# Antibody variants against a DUF1659 protein

The target is a small DUF1659 domain-containing protein from Negativicutes. Its binding site is a largely helical surface, bordered by loops and short stretches of strand.

Target sequence: MKNFYSEINKVTLTFSDIATNKDGMEYIKIYFERPSKNGFDFLESTLPSLNLKSSFGFNQEELQKLLHYASINSFLIWEIARENEQAVK

Starting antibody Fv: VH: EVQLVESGGGLVQPGGSLRLSCAASGFTFSNHDMNWVRQAPGKGLEWVGEIYNEFLGYTTHYAESVKGRFTISRDDSKNSLYLQMNSLKTEDTAVYYCARVRLGLNKNNRLIVSLDPWGQGTTVTVSS VL: DIVMTQTPLSLSVTPGQPASISCKSSQSRLEFMIGLFLNWVLQKPGQSPQRLIYEASNRFSGVPDRFSGSGSGTDFTLKISRVEAEDVGVYYCMQYLRGVTFGQGTKLEIK

Backbone model:
Amino acid sequence: MKNFYSEINKVTLTFSDIATNKDGMEYIKIYFERPSKNGFDFLESTLPSLNLKSSFGFNQEELQKLLHYASINSFLIWEIARENEQAVK
Amino acid sequence: EVQLVESGGGLVQPGGSLRLSCAASGFTFSNHDMNWVRQAPGKGLEWVGEIYNEFLGYTTHYAESVKGRFTISRDDSKNSLYLQMNSLKTEDTAVYYCARVRLGLNKNNRLIVSLDPWGQGTTVTVSS
Amino acid sequence: DIVMTQTPLSLSVTPGQPASISCKSSQSRLEFMIGLFLNWVLQKPGQSPQRLIYEASNRFSGVPDRFSGSGSGTDFTLKISRVEAEDVGVYYCMQYLRGVTFGQGTKLEIK
Repeated sequence: MKNFYSEINKVTLTFSDIATNKDGMEYIKIYFERPSKNGFDFLESTLPSLNLKSSFGFNQEELQKLLHYASINSFLIWEIARENEQAVK
Repeated sequence: EVQLVESGGGLVQPGGSLRLSCAASGFTFSNHDMNWVRQAPGKGLEWVGEIYNEFLGYTTHYAESVKGRFTISRDDSKNSLYLQMNSLKTEDTAVYYCARVRLGLNKNNRLIVSLDPWGQGTTVTVSS
Repeated sequence: DIVMTQTPLSLSVTPGQPASISCKSSQSRLEFMIGLFLNWVLQKPGQSPQRLIYEASNRFSGVPDRFSGSGSGTDFTLKISRVEAEDVGVYYCMQYLRGVTFGQGTKLEIK
């Protein structure tokens, strides 16, 4: 499920619920999306690692700025995701 | 060559005001977050505050010790960063550095964040 | 407020000997993330600070391999395997989480 976090300069940041990889480490998928002539530009990454998973339409400087924005907001995104997980219980 | 040059330091009395400038060259200034960091005589580095780039709306954040007294601004058309210091106290005596947030991706496409470069600093002395 | 605590605050080292500097973060939540945003910087005498280590353990380009970083959770270490005269200065850990926070600094001197 995608949870809304923010919108800046027409770029929407959403994030998944907390998941666990095969090594037992928790992660959150994050998605940046912006409307464009060809449908949308996107960037997919994860917290906490901030590896660029896939992207389309954003140039290199834009990718770095978006990942930096995600890094600045990592603790709050994680707190929201944790609260959402606990609220379901 | 990427350079940051601070200016505007000097001697000022407590309660006074001073405006510092940081001139940037050699990079696209509008793309970078900027920081002010200070160092009191014989003391360590203390973060003063930051201003985000144009893409992030020039948002500012401040250390508690300066909040309400200091204001960070920038003029991207002049490649300049500013620190307006009001209601100065003797404990504000320090060398003031500007520093650029440098972003990169490593070979695994993971974000790297650092402060690079730093300016040479400008000295502010608050004394009666 | 997050506090970064360095120990020792001062070191006096014979050239060629190792040095070790500890950095502890007071951040109590999400400590598995701290290392991703942990840097080390060096301020040489009369100079502005310069970057050394990112992500707790990775050297920036141009940093000699005698410098190594390690640690996880809230505890991190910078080691210099063989101290040289050019290593004199003040070493700071810094954390980019929730703003920017510096440790108090560790002054390294040659004995």

All structures and binding outcomes here are computed, and none is measured. The prefixes H: and L: mark the antibody's heavy and light chains, each numbered sequentially, and unprefixed residues belong to the target.

Initially, the heavy chain covers the stretch from Glu61 to Ile72, while the light chain lies over Pro48, Leu50, Phe75 and Trp78. Each variant is compared with the parent sequence, meaning the best design so far, and its mutations carry forward only if it does better.

## 1. L:F32L

In CDR-L1, L:Phe32 rests against Pro48 and Trp78. With leucine there, predicted binding is essentially unchanged. The smaller side chain touches Met25 instead, suggesting that the ring's original contacts are dispensable.

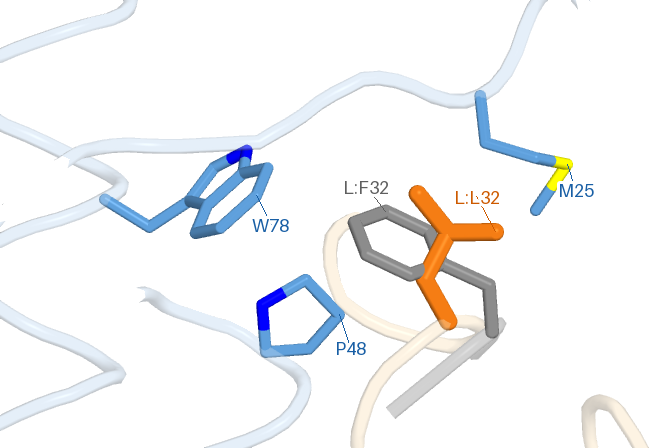
L:F32L, with the old side chain in gray, the new one in orange, and target residues Met25, Pro48 and Trp78 in blue. The close-ups each come from a single predicted structure, whose polar contacts are dashed; only those that persist from model to model count as bonds in the text.

## 2. L:L30F

Nearby, L:Leu30 lies against Phe75 and Trp78. The phenylalanine variant outperforms the start in silico and becomes the parent sequence. Its ring keeps both contacts and extends to Glu79, probably covering this aromatic patch more fully than leucine can.

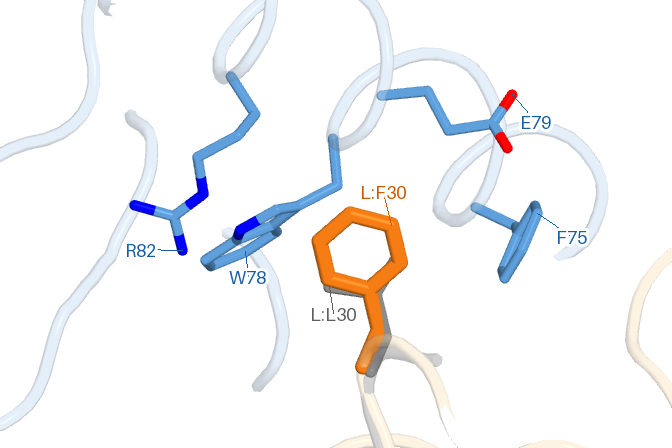
L:L30F beside Phe75, Trp78, Glu79 and Arg82.

## 3. H:F55D/H:L103H

H:Phe55 in CDR-H2 contacts Glu62, Lys65 and Leu66, with a backbone hydrogen bond to Asn9. H:Leu103 in CDR-H3 meets Gln64, Lys65 and His68. When both turn polar, predicted affinity falls.

Histidine keeps the leucine's partners, while aspartate retains the backbone bond but trades the ring's packing for a salt bridge to Lys65. Lost hydrophobic burial is a plausible cause, though either mutation could be responsible.

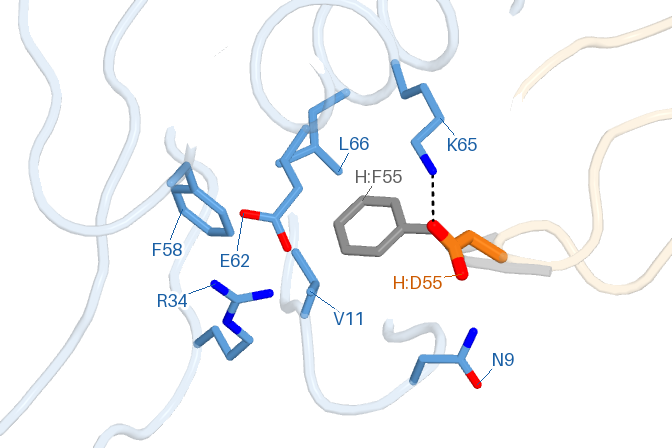
H:F55D among Asn9, Phe58, Glu62, Lys65 and Leu66.

## 4. H:Y52F/H:L105F

H:Tyr52 in CDR-H2 sits against Tyr69 and Ile72, and H:Leu105 in CDR-H3 touches Gln64. Phenylalanine at both positions gives a better predicted binder, and the pair carries forward.

H:Phe52 adds His68 to its partners, and H:Phe105 spreads across Gln60, Leu63, Gln64 and Leu67. Elsewhere, H:Glu50 gains a hydrogen bond to His68, while L:Arg29 loses its salt bridge to Glu79. Improved packing along the helix may explain the gain, but the credit cannot be divided.

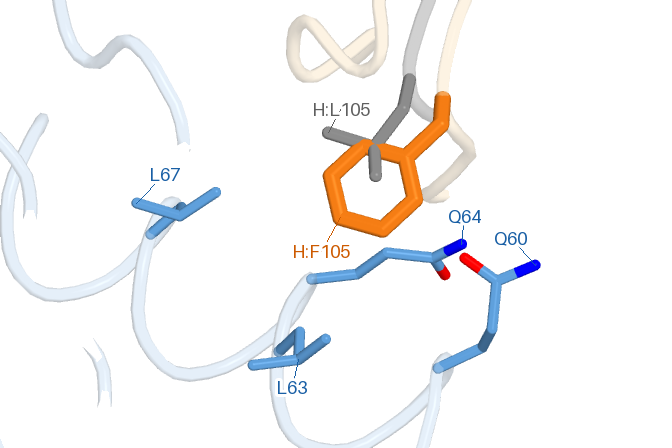
H:L105F alongside Gln60, Leu63, Gln64 and Leu67.

## 5. H:L111T/L:F37L

Both mutations shrink a side chain: H:Leu111 in CDR-H3 nestles against Gln64, Leu67 and His68, and L:Phe37 in CDR-L1 meets Leu50. Predicted binding is far weaker. The modelled complex is too uncertain for its contacts to be read, so lost nonpolar packing is only a guess.

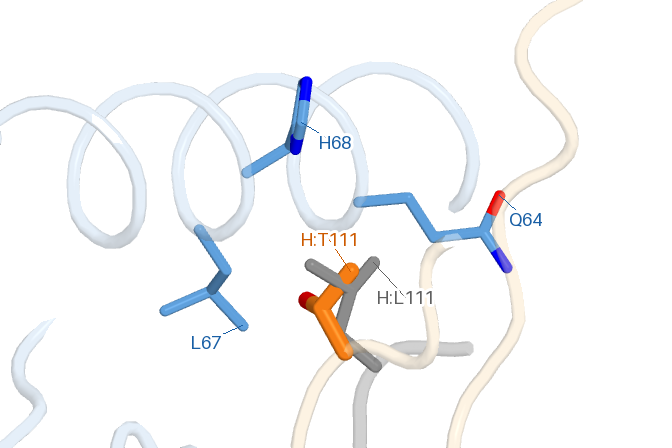
H:L111T with Gln64, Leu67 and His68.

## 6. H:T59F

H:Thr59 in CDR-H2 only grazes Ile8 and Tyr69. Phenylalanine leaves predicted affinity about level and is not kept. The ring does settle against Tyr69, but this extra contact apparently adds little.

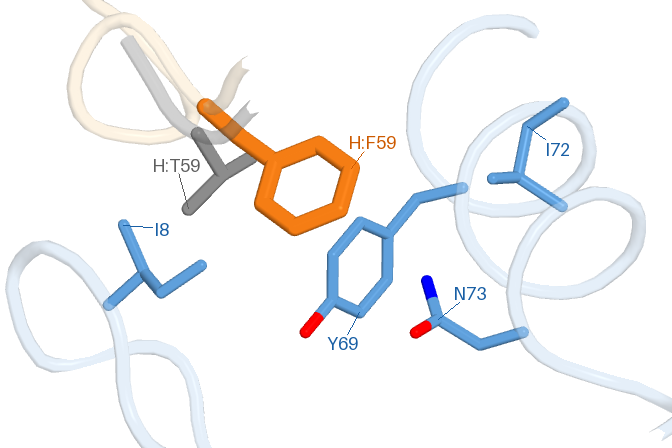
H:T59F near Ile8, Tyr69, Ile72 and Asn73.

## 7. H:N53E/H:L111E

Glutamate replaces both H:Asn53, which leans on Lys65 from CDR-H2, and H:Leu111, which contacts Gln64, Leu67 and His68. The pair is predicted to destabilize the complex severely.

The new contacts look attractive: H:Glu53 forms a salt bridge with Lys65, and H:Glu111 hydrogen-bonds to His68 and Ser71. However, position 111 lets go of Gln64 and Leu67, and stripping water from a carboxylate there probably costs more than those bonds repay.

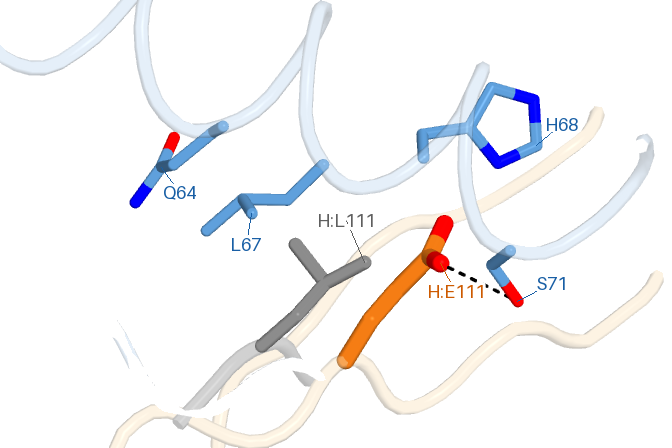
H:L111E beside Gln64, Leu67, His68 and Ser71.

## 8. H:F52Q/H:L111H

H:Phe52 spans His68, Tyr69 and Ile72, sharing His68 with H:Leu111. With glutamine and histidine in their places, the variant underperforms in silico by a wide margin.

Glutamine merely brushes Ile72, histidine lies against Leu50, Leu67 and His68, and the bond from H:Glu50 to His68 disappears. Both sites become more polar, so either could account for the drop.

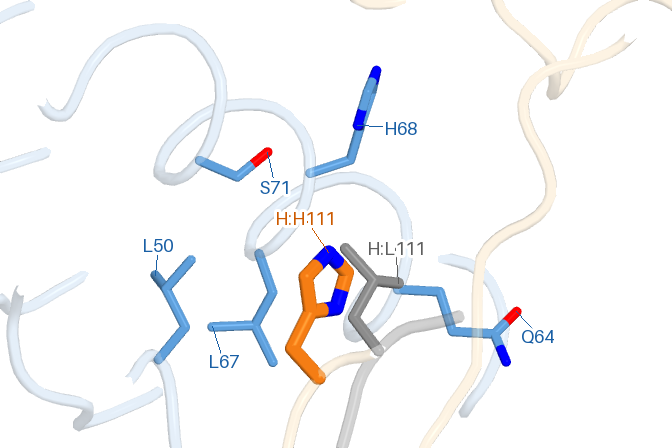
H:L111H in the double variant, with Leu50, Gln64, Leu67, His68 and Ser71.

## 9. H:L111H

Now histidine alone replaces H:Leu111 against Gln64, Leu67 and His68. Predicted affinity again falls steeply, so this mutation is enough for a large loss.

The imidazole exchanges Gln64 for Leu50, and His68 loses its contacts with H:Glu50 and H:Phe52. A flat, polar ring seems to suit this spot poorly and to disturb its neighbours, consistent with a preference for leucine's aliphatic shape.

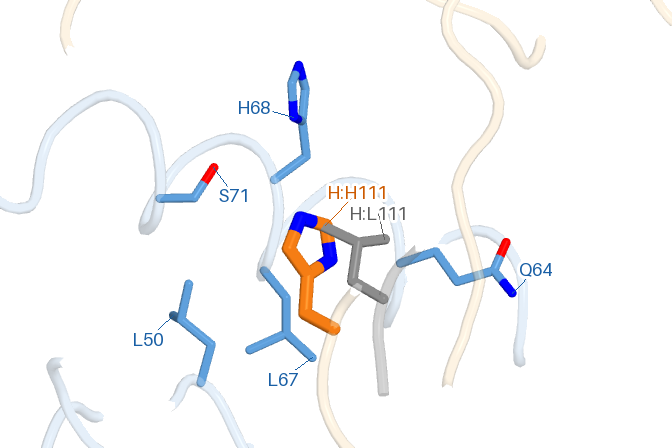
H:L111H alone, with Leu50, Gln64, Leu67, His68 and Ser71.

## 10. L:Y96D

L:Tyr96 in CDR-L3 also touches His68. Aspartate makes no appreciable difference to predicted binding, and the parent sequence stands. The new residue has no stable target contact, but backbone hydrogen bonds form from H:Asn108 to Asn51 and from H:Asn109 to Leu52, perhaps compensating.

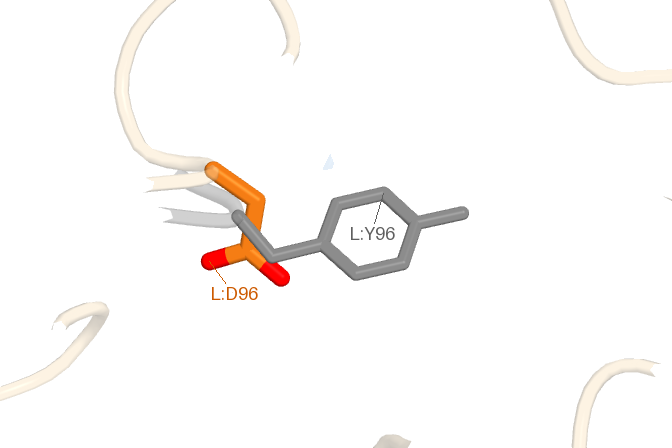
L:Y96D, with the old binder superposed on the new pose and no target residue near enough to draw.

## 11. H:N31Y/L:L97N

Both original residues hydrogen-bond through their backbones, H:Asn31 in CDR-H1 to Lys65 and L:Leu97 in CDR-L3 to Ser71. The variant is a poorer predicted binder.

H:Tyr31 keeps its bond and adds contact with Glu61, whereas L:Asn97 loses its bond and meets Phe75. Packing of L:Tyr96 against His68 and framework H:His61 against Ile72 also goes, but CDR-L1 gains contacts, leaving no clear explanation.

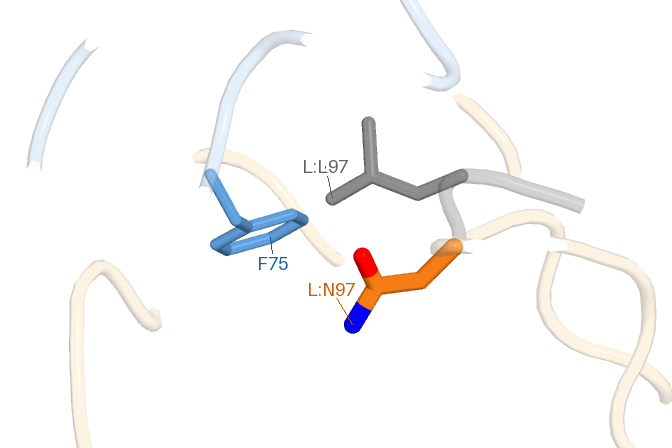
L:L97N beside Phe75, with the old binder superposed on the new pose.

## 12. H:F105L/L:F30L

These mutations restore the starting leucines. H:Phe105 currently covers Gln60, Leu63, Gln64 and Leu67, and L:Phe30 covers Pro48, Ser74, Phe75 and Trp78. Predicted binding is much weaker.

H:Leu105 reaches only Gln64, and L:Leu30 only Phe75 and Trp78. The salt bridge from L:Arg29 to Glu79 returns without rescuing the variant. The rings appear valuable together, although only position 30 has been tested alone.

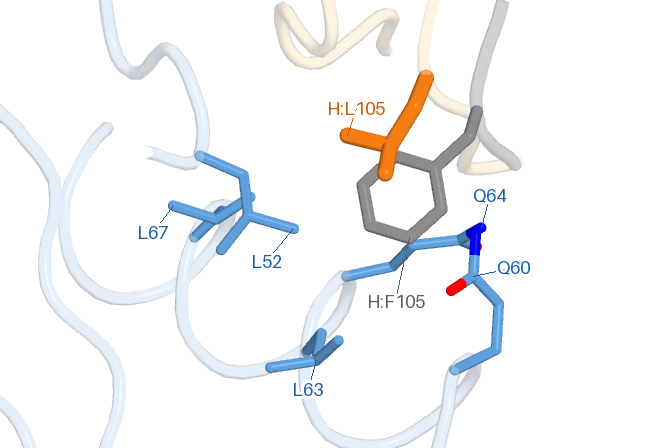
H:F105L with Leu52, Gln60, Leu63, Gln64 and Leu67.

## 13. H:N53D/L:R98S

H:Asn53 rests on Lys65, and L:Arg98 in CDR-L3 on Phe75. With aspartate and serine, predicted affinity rises, making this the new parent sequence.

H:Asp53 adds a salt bridge to Lys65 and L:Ser98 still touches Phe75, although H:Arg110 loses a hydrogen bond to Asn51. The charge pairing is a plausible benefit, but removing the bulky arginine may also help.

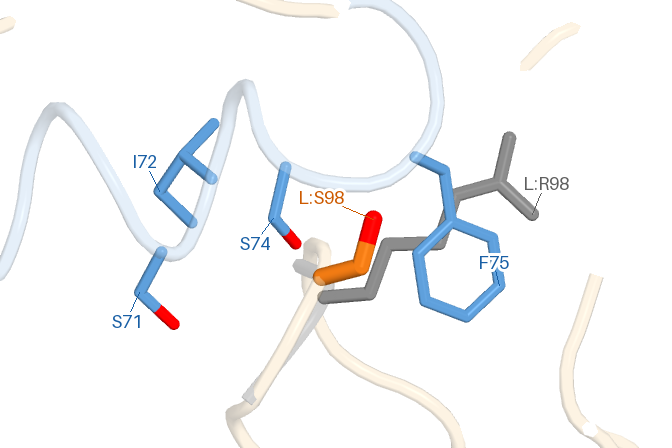
L:R98S near Ser71, Ile72, Ser74 and Phe75.

## 14. H:L103Y/L:S98T

Both side chains grow: H:Leu103, which contacts Gln64, Lys65 and His68, and L:Ser98, which contacts Phe75. The variant roughly matches the parent sequence in silico and is not adopted. Tyrosine keeps the same partners, while threonine only skims Ser71 and Ser74, suggesting some latitude at both positions.

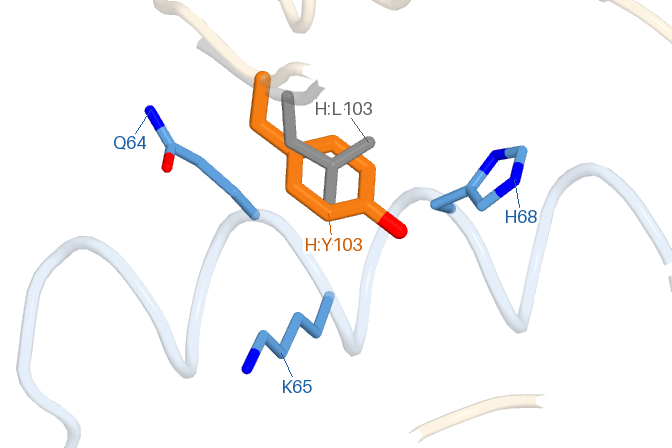
H:L103Y against Gln64, Lys65 and His68.

## 15. H:D53Y/L:F37Y

Tyrosines replace H:Asp53, the salt-bridge partner of Lys65, and L:Phe37, which lies on Leu50. Together they are predicted to destabilize the complex.

H:Tyr53 still touches Lys65, which now pairs with H:Asp33. L:Tyr37 keeps Leu50 and hydrogen-bonds to the backbone of Pro48 and Ser49. These gains may not cover the loss of charge at 53 or the cost of accommodating a hydroxyl at 37.

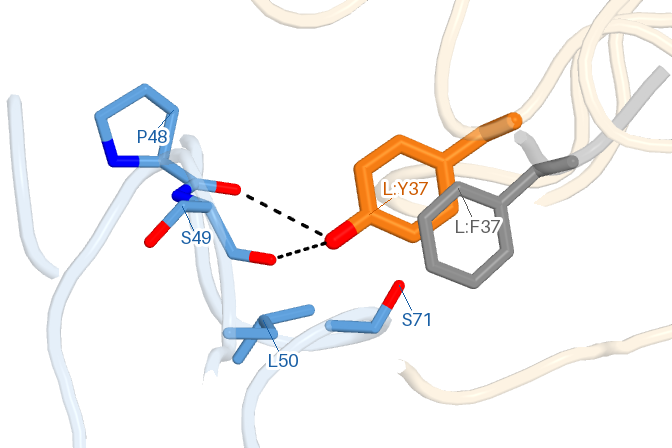
L:F37Y beside Pro48, Ser49, Leu50 and Ser71.

## 16. H:N31E/H:F105Y

H:Asn31 bonds to Lys65 through its backbone, and H:Phe105 stretches from Gln60 to Leu67. With glutamate and tyrosine, predicted affinity holds about steady, so the parent sequence stays.

H:Glu31 keeps the bond but approaches the like charge of Glu61. H:Tyr105 contacts only Gln64, as leucine did, so the phenylalanine's wider reach may not be essential. New interactions of H:Asp33 with Lys65 and H:Arg110 with Asn51 could be offsetting losses.

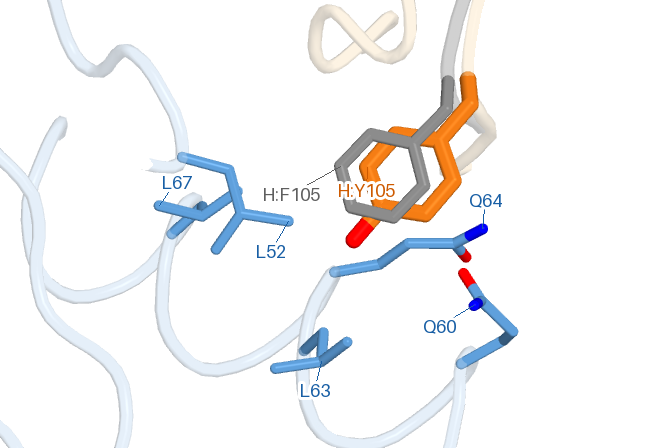
H:F105Y with Leu52, Gln60, Leu63, Gln64 and Leu67.

## 17. H:F52Y/H:G57V

In CDR-H2, H:Phe52 contacts His68, Tyr69 and Ile72, while H:Gly57 scarcely reaches Ile8 and Asn9. Predicted binding is weaker with tyrosine and valine.

Valine fits against Ile8 and Asn9, but H:Glu54 loses its backbone bond to Asn9, and H:Tyr52 retains only Tyr69. The hydroxyl may displace the ring, or the loop may need glycine's flexibility.

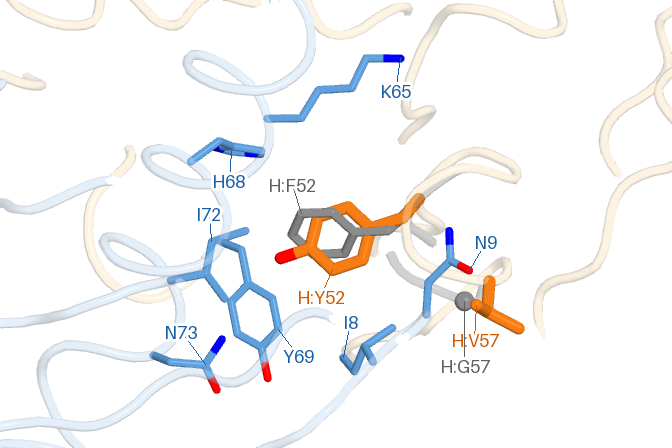
H:F52Y/H:G57V with Ile8, Asn9, His68, Tyr69 and Ile72.

## What the predictions favor

The best design is variant 13, a far better predicted binder than the start. It carries H:Y52F/H:N53D/H:L105F and L:L30F/L:R98S.

Final antibody Fv: VH: EVQLVESGGGLVQPGGSLRLSCAASGFTFSNHDMNWVRQAPGKGLEWVGEIFDEFLGYTTHYAESVKGRFTISRDDSKNSLYLQMNSLKTEDTAVYYCARVRLGFNKNNRLIVSLDPWGQGTTVTVSS VL: DIVMTQTPLSLSVTPGQPASISCKSSQSRFEFMIGLFLNWVLQKPGQSPQRLIYEASNRFSGVPDRFSGSGSGTDFTLKISRVEAEDVGVYYCMQYLSGVTFGQGTKLEIK

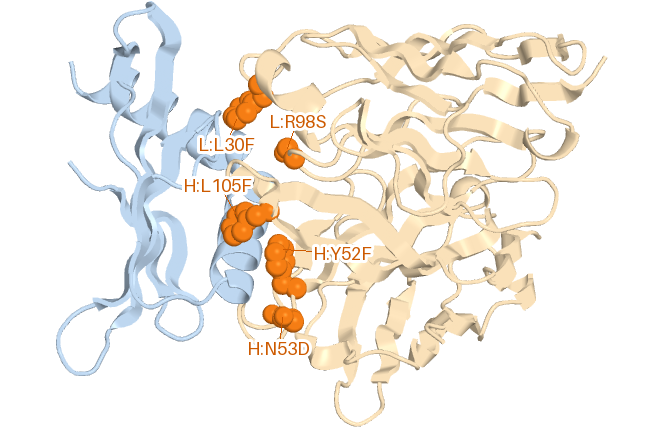
The final complex, with the target in pale blue, the antibody in pale orange, and side chains that differ from the start as orange spheres.

The predictions favor hydrophobic coverage of the target's helical surface. The clearest evidence comes from single mutations, which support leucine at H:111 against Leu67 and His68, and phenylalanine at L:30 against Phe75 and Trp78.

Paired mutations give less direct support to phenylalanine at H:52 beside His68 and Ile72, phenylalanine at H:55 over Leu66, and an aromatic ring at H:105 near Gln64. They also favor aspartate at H:53 facing Lys65, together with a small residue at L:98. Phenylalanine remains the safer choice at L:37, and glycine at H:57. Positions L:32, L:96 and H:59 appear more tolerant.

Above all, the predictions argue against polar or charged side chains at H:111. More generally, they discourage giving up central nonpolar packing for a new hydrogen bond or salt bridge, and favor adding such a bond where the packing stays intact.